Refining a minibinder against an RNA 2',3'-cyclic phosphodiesterase

Target, the RNA 2',3'-cyclic phosphodiesterase from Methylothermaceae: MSAEANKPSKNRLFFALWPDEAVIEAVERMRGELGLDQGRPVPQENLHITLLFLGDVPDETLDDLKALADRLALASCEIVLDRLEHWVRPAVLCLTASEVPEPVAELVNQLKRGVRKLGFKPEKRPFRPHLTLARKVRRRVGERQIEPVRWPVRDFVLVKSDRDDQGSRYTILGRWPRSREAVP

Starting binder, 71 residues: DLIEEMIKMSPEELEEFFSGEFSQEDFFEFAYDTLEEFEKLFRSGKLTKEEYGKAAYALYRAFYSQYASLR

Modelled complex:
């Protein structure tokens, strides 16, 4: 008998880049030096760069998404977060990259094409990688170049988002490319 | 402040306000946070039921215009 009985009937999902410890440490140093006195900081365990937000996904489509991800390649590259930006309307303070590595841009395009074949209507907005530092940032923060945060990109993840009165919680459902030992 | 401005916006104004600047993820997070603020204002007596209902509907409508999902 499985103890799974309280699983939700739907899954809020997105594809993302998830930071390693070195990236988290660099972001925390930058965030500490910033001294932000407003808003709601994104907890360090929730830091990420979204590649493609999917919204609510039925259980029966999950395997199709994983099969899509199985077919995609991602060459090793590096994102360099080099700007602090304040997106005033969404009240988001984030780090952005002046340039998007071709392997990441191509991965996002392949993800969009793949999910369209599965019946999704992916967002039309061009991919603009960002790492959200804090939300509810309503007083203007000056935008500027920062000491670069270098983010080695070697894999991508499928993430489930749950939300409670403390905020978002994330569960990684899969990671790609799979190792040779894990993918027969 | 921004919450007070948004309470006054029509659904069409909110859709325009959000266009071009949000990822769908950021819009989802923002919409959740904003509805929470509207509820606090309503429960504290700062919004009438009619004002809260109108603002929540406008935000809900703007959210669905931006939200990707299986259709």
């Amino acid at each position: 008998m499985s103890a799974e009985a309280n699983k939700p009937s739907k899954n809020r999902l997105f594809f993302a880049l998830w930071p390693d410890e070195a990236v988290i440490e660099a972001v925390e140093r930058m965030r500490g030096e910033l001294g932000l006195d407003q808003g709601r900081p994104v907890p360090q365990e929730n830091l990420h760069i979204t590649l493609l937000f999917l919204g609510d996904v039925p259980d029966e489509t999950l395997d199709d998404l994983k099969a899509l991800a199985d077919r995609l390649a991602l060459a090793s590259c590096e994102i360099v977060l080099d700007r602090l930006e304040h997106w005033v309307r969404p009240a988001v303070l984030c780090l952005t990259a002046s340039e998007v590595p071709e392997p990441v841009a191509e991965l996002v395009n392949q993800l969009k094409r793949g999910v369209r074949k599965l019946g999704f209507k992916p967002e039309k907005r061009p991919f603009r990688p960002h790492l959200t530092l804090a939300r509810k940032v309503r007083r203007r923060v000056g935008e500027r170049q920062i000491e670069p945060v270098r983010w080695p990109v070697r894999d991508f993840v499928l993430v489930k988002s749950d939300r409670d009165d403390q905020g978002s919680r994330y569960t990684i459902l899969g990671r790609w490319p799979r190792s040779r030992e894990a993918v027969p | 402040d921004l919450i007070e401005e948004m309470i006054k916006m029509s659904p069409e104004e909110l859709e325009e306000f959000f266009s071009g600047e949000f990822s769908q993820e950021d819009f989802f997070e923002f919409a959740y946070d904003t509805l929470e603020e509207f509820e606090k204002l309503f429960r504290s007596g700062k919004l009438t039921k009619e004002e809260y209902g109108k603002a929540a509907y406008a935000l809900y409508r703007a959210f669905y215009s931006q939200y990707a999902s299986l259709r």

The target's site combines aromatic and polar residues (Phe53, Thr50, His130), a loop carrying Arg89 and Pro90, and many basic side chains. The binder's third helix lies across it, flanked by a loop and the fourth helix. All structures and outcomes here are a model's predictions, plausible but untested by experiment.

Each step modifies the incumbent, the best design so far. Substituted residues belong to the binder, and the partners they touch belong to the target.

1. The first step combines p.Glu21Ile, p.Phe22Thr, p.Tyr32Glu and p.Glu36Gln. Loop residues Glu21 and Phe22 touch target Arg89, Tyr32 meets Arg163, and Glu36 pairs with Lys136. Predicted affinity is similar, so the starting design stays. Ile21 takes over Phe22's contacts with target Pro90 and Arg125, possibly offsetting what Thr22 gives up.

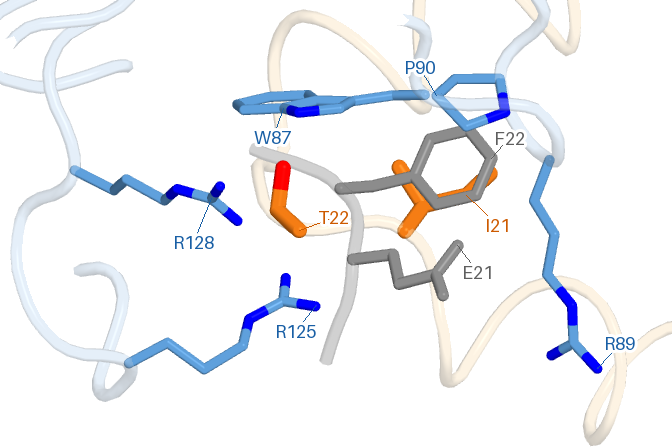
Substitutions p.Phe22Thr and p.Glu21Ile, with old side chains gray, new ones orange, and target residues, including Arg89, Pro90 and Arg125, blue. The close-ups each come from a single predicted structure, whose polar contacts are dashed; only those that persist from model to model count as bonds in the text.

2. Next come p.Ile3Leu, p.Glu25Asp, p.Asp26Thr and p.Phe30Leu. In the third helix, Glu25 hydrogen-bonds to target His48 and Thr50, Asp26 engages His130 and Arg135, and Phe30 rests on Pro90. The set produces a predicted loss in binding. The variant cannot be placed reliably, so contacts offer no explanation.

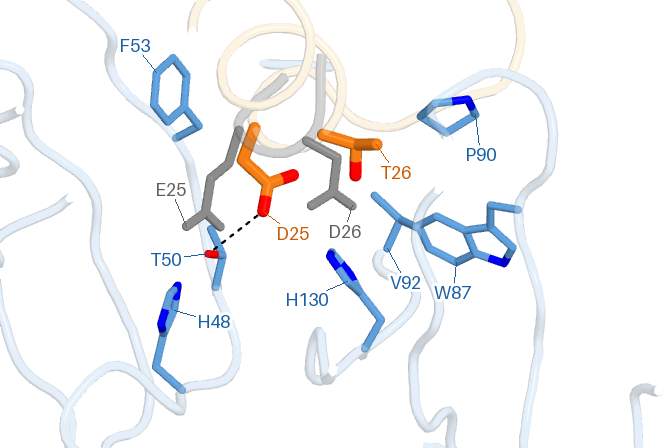
Substitutions p.Glu25Asp and p.Asp26Thr with target His48, Thr50 and His130.

3. This step makes p.Ser23Gly, p.Phe28Asn and p.Asp33Glu. Phe28 lies against target Arg12, Phe53 and Arg163, while Asp33 forms salt bridges with Arg40 and Arg163. Predicted affinity goes down. No dependable binding geometry emerges, leaving lost aromatic packing as only a guess.

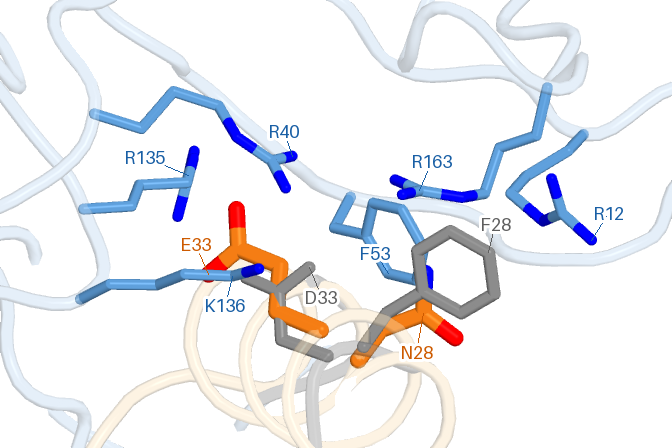
Substitutions p.Asp33Glu and p.Phe28Asn with target Arg40, Phe53 and Arg163.

4. Here p.Glu25Tyr accompanies p.Ser69Asn and p.Leu70Asn in the fourth helix. Glu25 bonds to target His48 and Thr50, and Leu70 touches Pro58, Gly119 and Phe120. The modelled interface binds worse. Tyr25 reaches target Phe14 and Tyr170 but forfeits the original hydrogen bonds, and polar Asn70 loses the leucine's packing. Either could be responsible.

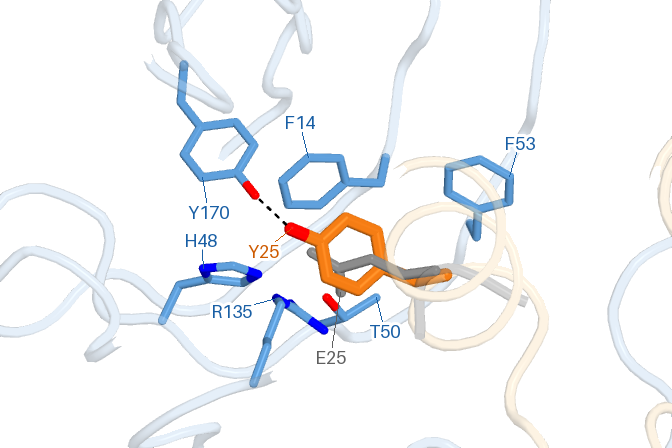
Substitution p.Glu25Tyr with target Phe14, His48, Thr50 and Tyr170.

5. Substitutions p.Phe17Trp, p.Glu25Ala and p.Leu70Arg replace residues touching target Arg89, Thr50 and Phe120, respectively. The variant is expected to bind more weakly than the incumbent. Trp17 only grazes Arg89, Ala25 retains just Phe53, and Arg70 finds no steady partner, suggesting that the cost is shared.

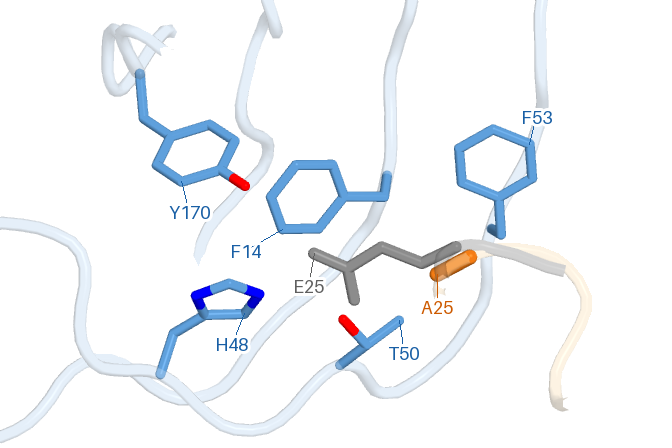
Substitution p.Glu25Ala with target His48, Thr50 and Phe53.

6. The third helix receives p.Gln24Leu, p.Glu25His, p.Phe28Tyr and p.Tyr32Gln. The first three positions surround target Phe53, and Tyr32 touches Arg163. Predicted affinity is higher, and this variant becomes the incumbent. Leu24 stays on Phe53, His25 adds packing with target Phe14 while still hydrogen-bonding to Thr50, and Tyr28 gains a hydrogen bond to Arg12. Rings with polar groups may suit this mixed surface, though no substitution is tested alone.

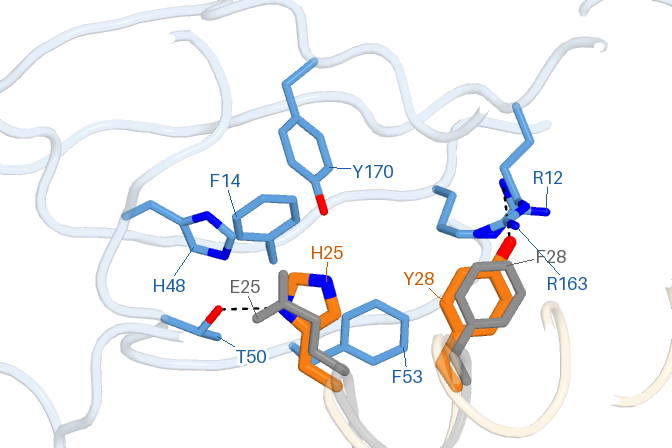
Substitutions p.Glu25His and p.Phe28Tyr with target Arg12, Phe14, Thr50 and Phe53.

7. Now come p.Asp26Trp, p.Asp33Glu and p.Ala68Glu. Asp26 engages target His130 and Arg135, Asp33 bridges Arg40 and Arg163, and Ala68 has no steady partner. The set produces a large predicted loss in binding. Trp26 instead lies on target Pro90 and Val92, and Glu33 keeps only Arg40. Hydrophobic contact apparently cannot replace the lost charge pairs.

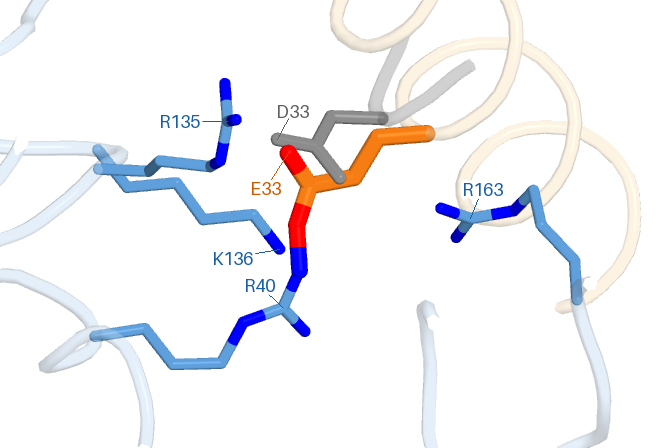
Substitution p.Asp33Glu with target Arg40, Lys136 and Arg163.

8. This step joins p.Glu16Gln, p.Asp26Tyr, p.Leu70Val and p.Arg71Tyr. Asp26 pairs with target Arg135, Leu70 now touches Leu54, and Arg71 meets Phe120. Predicted affinity goes down sharply. Removing the charge at position 26 is a plausible cause, but there is no trustworthy structure to check.

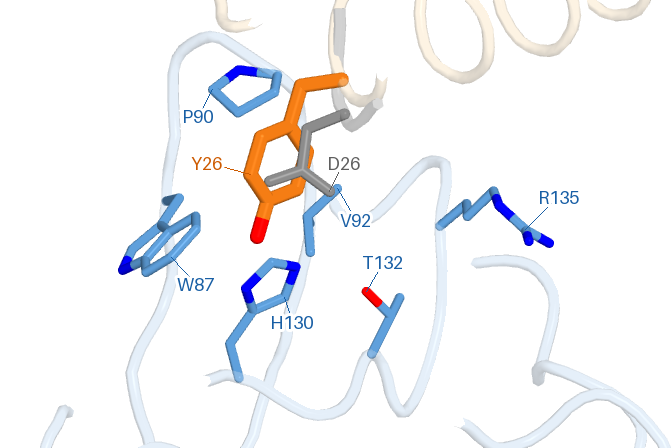
Substitution p.Asp26Tyr with target Trp87, His130 and Arg135.

9. Substitutions p.Leu24Arg, p.His25Trp, p.Gln32Val and p.Asp33Trp alter the third helix, where Leu24 and His25 contact target Phe53, and Gln32 and Asp33 contact Arg163. The modelled interface binds far worse. The binder shifts, losing its hydrogen bonds to target Thr50 and Arg12 and the salt bridges from position 33. The added bulk probably fits poorly.

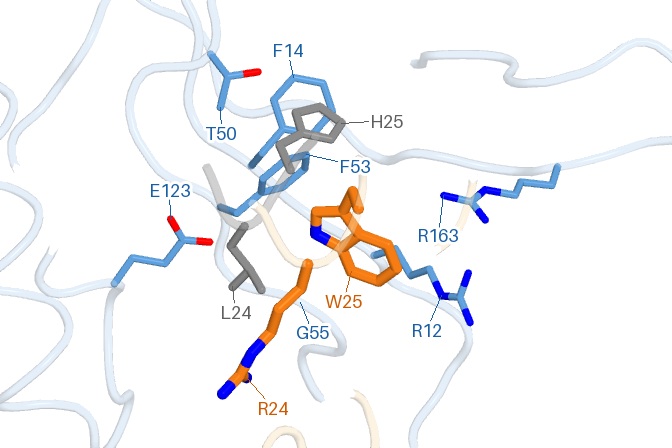
Substitutions p.His25Trp and p.Leu24Arg with target Thr50, Phe53 and Glu123.

10. Next are p.Ser19Asp, p.Phe22Lys, p.Asp26Asn and p.Phe30Leu. Ser19 bonds to target Arg89, both phenylalanines touch Pro90, and Asp26 pairs with Arg135. The variant is predicted to bind more weakly. Asn26 keeps the hydrogen bond to target His130 without the salt bridge, and Lys22 sits near the similarly charged Arg128. Both changes likely match this basic surface less well.

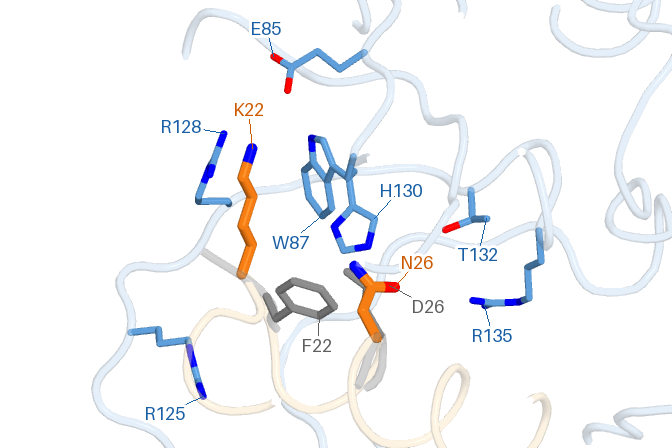
Substitutions p.Asp26Asn and p.Phe22Lys with target Arg128, His130 and Arg135.

11. This step makes p.Leu2Phe, p.Phe17Tyr and p.Glu21Ile. Phe17, in the second helix, contacts target Arg89, while the other two make little or no contact. Predicted affinity is higher, giving a new incumbent. Tyr17 preserves the Arg89 contacts, and Ile21 settles against target Pro90 with a backbone hydrogen bond to Arg125. That nonpolar packing may help, although the step 1 set containing Ile21 shows no net gain.

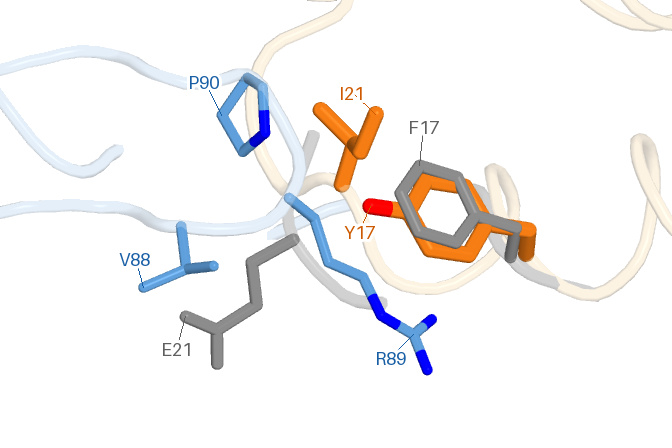
Substitutions p.Glu21Ile and p.Phe17Tyr with target Arg89 and Pro90, the old binder overlaid on the new pose.

12. The substitutions are p.Tyr17Phe, p.Leu24Ile, p.Glu29Asp and p.Asp33Glu. Glu29 hydrogen-bonds to target Ser168 and Tyr170 and, like Asp33, pairs with Arg163. Together they produce a large predicted loss in binding. Both new acids abandon the old salt bridges for target Arg135, suggesting that side-chain length matters even when charge is conserved.

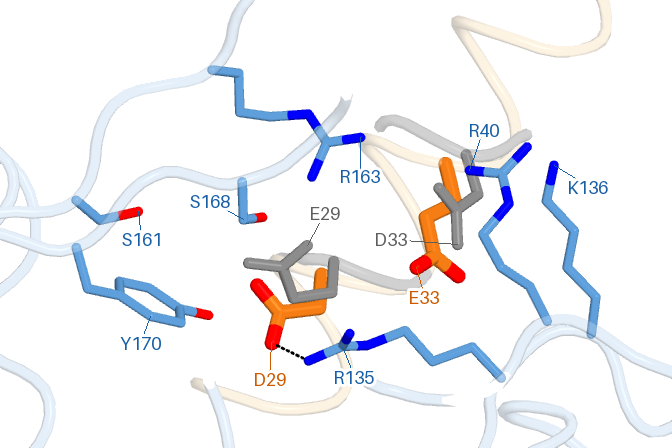
Substitutions p.Glu29Asp and p.Asp33Glu with target Arg40, Arg135 and Arg163.

13. Here p.Glu29Gln and p.Asp33Lys join p.Phe30Tyr and p.Tyr67Trp. The acids pair with target Arg163, Phe30 touches Pro90 and Ala91, and Tyr67 bonds to Arg12 and Asp56. Predicted affinity falls steeply. The binder's placement is uncertain, but losing two acids and adding a lysine among arginines is probably unfavorable.

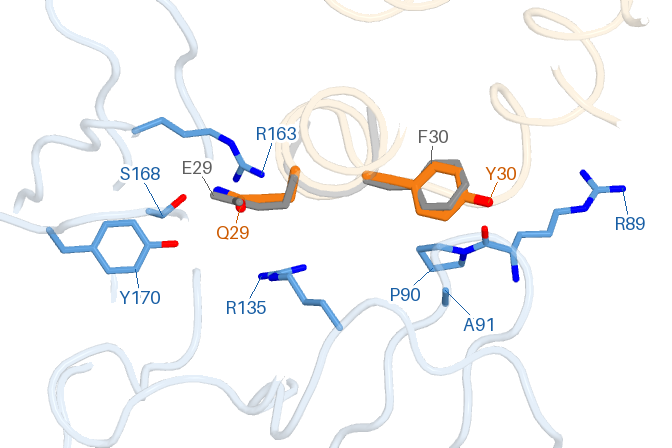
Substitutions p.Glu29Gln and p.Phe30Tyr with target Pro90 and Arg163, the variant overlaid on the earlier pose.

14. This step combines p.Phe2Tyr, p.Tyr17Ala, p.Asp33Gln and p.Gln66Arg. Tyr17 holds target Arg89, Asp33 bridges Arg40 and Arg163, and the others are peripheral. The modelled interface binds worse. Ala17 scarcely reaches Arg89, and neutral Gln33 cannot form salt bridges. Arg66 pairs with target Glu123, but repulsion from nearby Arg125 may limit any benefit.

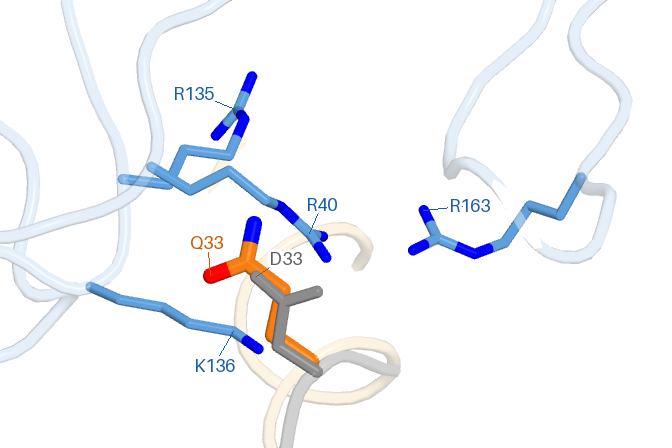
Substitution p.Asp33Gln with target Arg40, Arg135 and Arg163.

15. Next come p.Phe18Leu, p.Ser23Gly, p.Glu37Tyr and p.Arg71Ile. Glu37 pairs with target Lys136 and Arg138, and terminal Arg71 rests on Phe120. The variant is expected to bind more weakly. Neither Tyr37 nor Ile71 keeps a steady contact, which likely outweighs Gly23's new backbone bond to target Glu123.

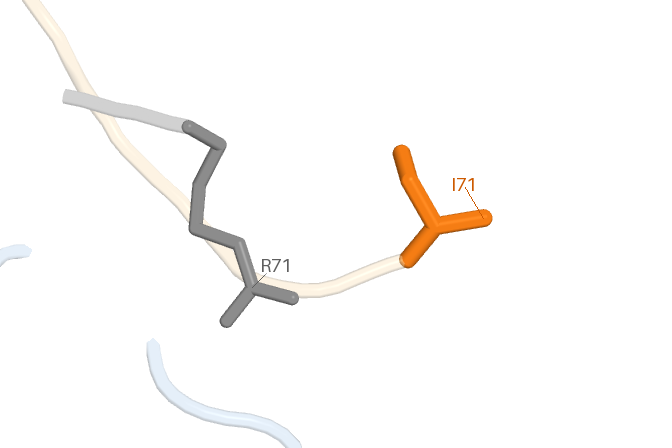
Substitution p.Arg71Ile, the old binder overlaid on the new pose, with no target residue near enough to draw.

16. This step makes p.Phe22Asp, p.Glu37Asp, p.Ser69Ala and p.Leu70Met. Phe22 now touches target Arg128, Glu37 pairs with Lys136 and Arg138, and Leu70 contacts Phe53, Leu54 and Lys121. Predicted affinity is much higher, and the variant becomes the incumbent. Asp22 forms a salt bridge with target Arg125, Asp37 keeps both partners, and Met70 bonds backbone to backbone with Lys124. The added charge pair is a plausible contributor, though its effect is not isolated.

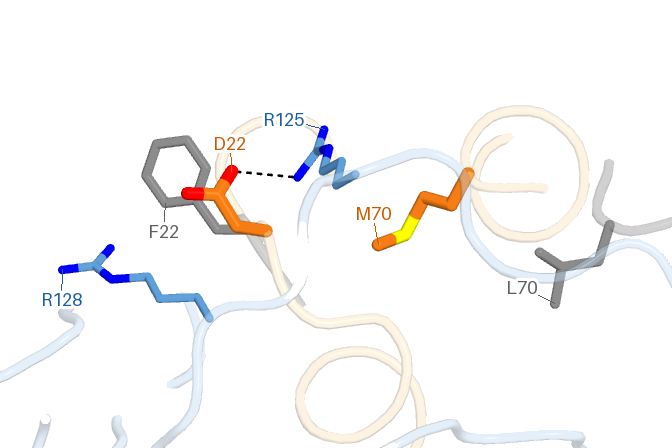
Substitutions p.Leu70Met and p.Phe22Asp with target Arg125 and Arg128, the old binder overlaid on the new pose.

17. Now come p.Ile21Tyr, p.Met70Lys and p.Arg71Trp. Ile21 lies on target Arg89 and Pro90, Met70 bonds to Lys124, and Arg71 to Lys121. The set produces a large predicted loss in binding. Trp71 nestles among target Leu54, Val57, Leu118 and Phe120, yet binder Asp22 loses its Arg125 bridge and binder Leu24 its backbone bond to Glu123. These indirect losses may outweigh the new packing.

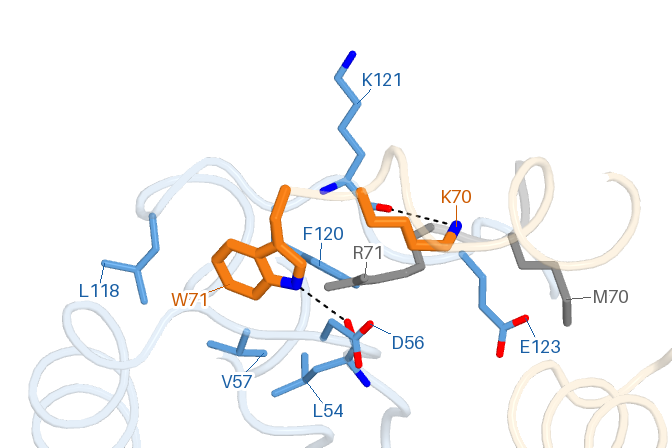
Substitutions p.Arg71Trp and p.Met70Lys with target Leu54, Phe120 and Lys121, the old binder overlaid on the new pose.

The best design carries the substitutions from steps 6, 11 and 16 and is predicted to bind far more tightly than the start: DFIEEMIKMSPEELEEYFSGIDSLHDFYEFAQDTLEDFEKLFRSGKLTKEEYGKAAYALYRAFYSQYAAMR

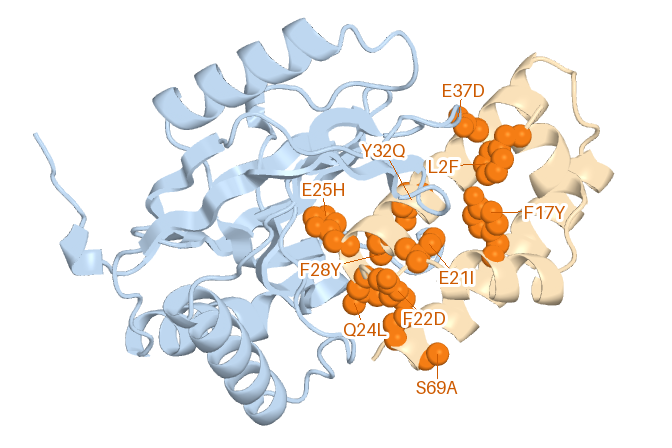
The final complex, with the target pale blue, the binder pale orange, and side chains that differ from the start as orange spheres.

The predictions favor an acidic third helix facing the target's basic residues. Binder Asp26 pairs with target Arg135, Glu29 with Arg163, and Asp33 with Arg40 and Arg163, while either acid at position 37 reaches Lys136 and Arg138. Around target Phe53, they favor binder Leu24 and the hydrogen-bonding rings of His25 and Tyr28. Before that helix, they favor an aromatic residue at 17 against target Arg89, nonpolar Ile21 on Pro90, and acidic Asp22 beside Arg125.

The predictions argue against removing the acids at binder positions 26, 29, 33 and 37, changing their length at 29 or 33, placing lysine at 22, or using a very small or very bulky residue at 25. Extra packing at the binder's tail seems not to repay lost polar contacts elsewhere. Because every step changes several residues, each of these preferences remains an inference.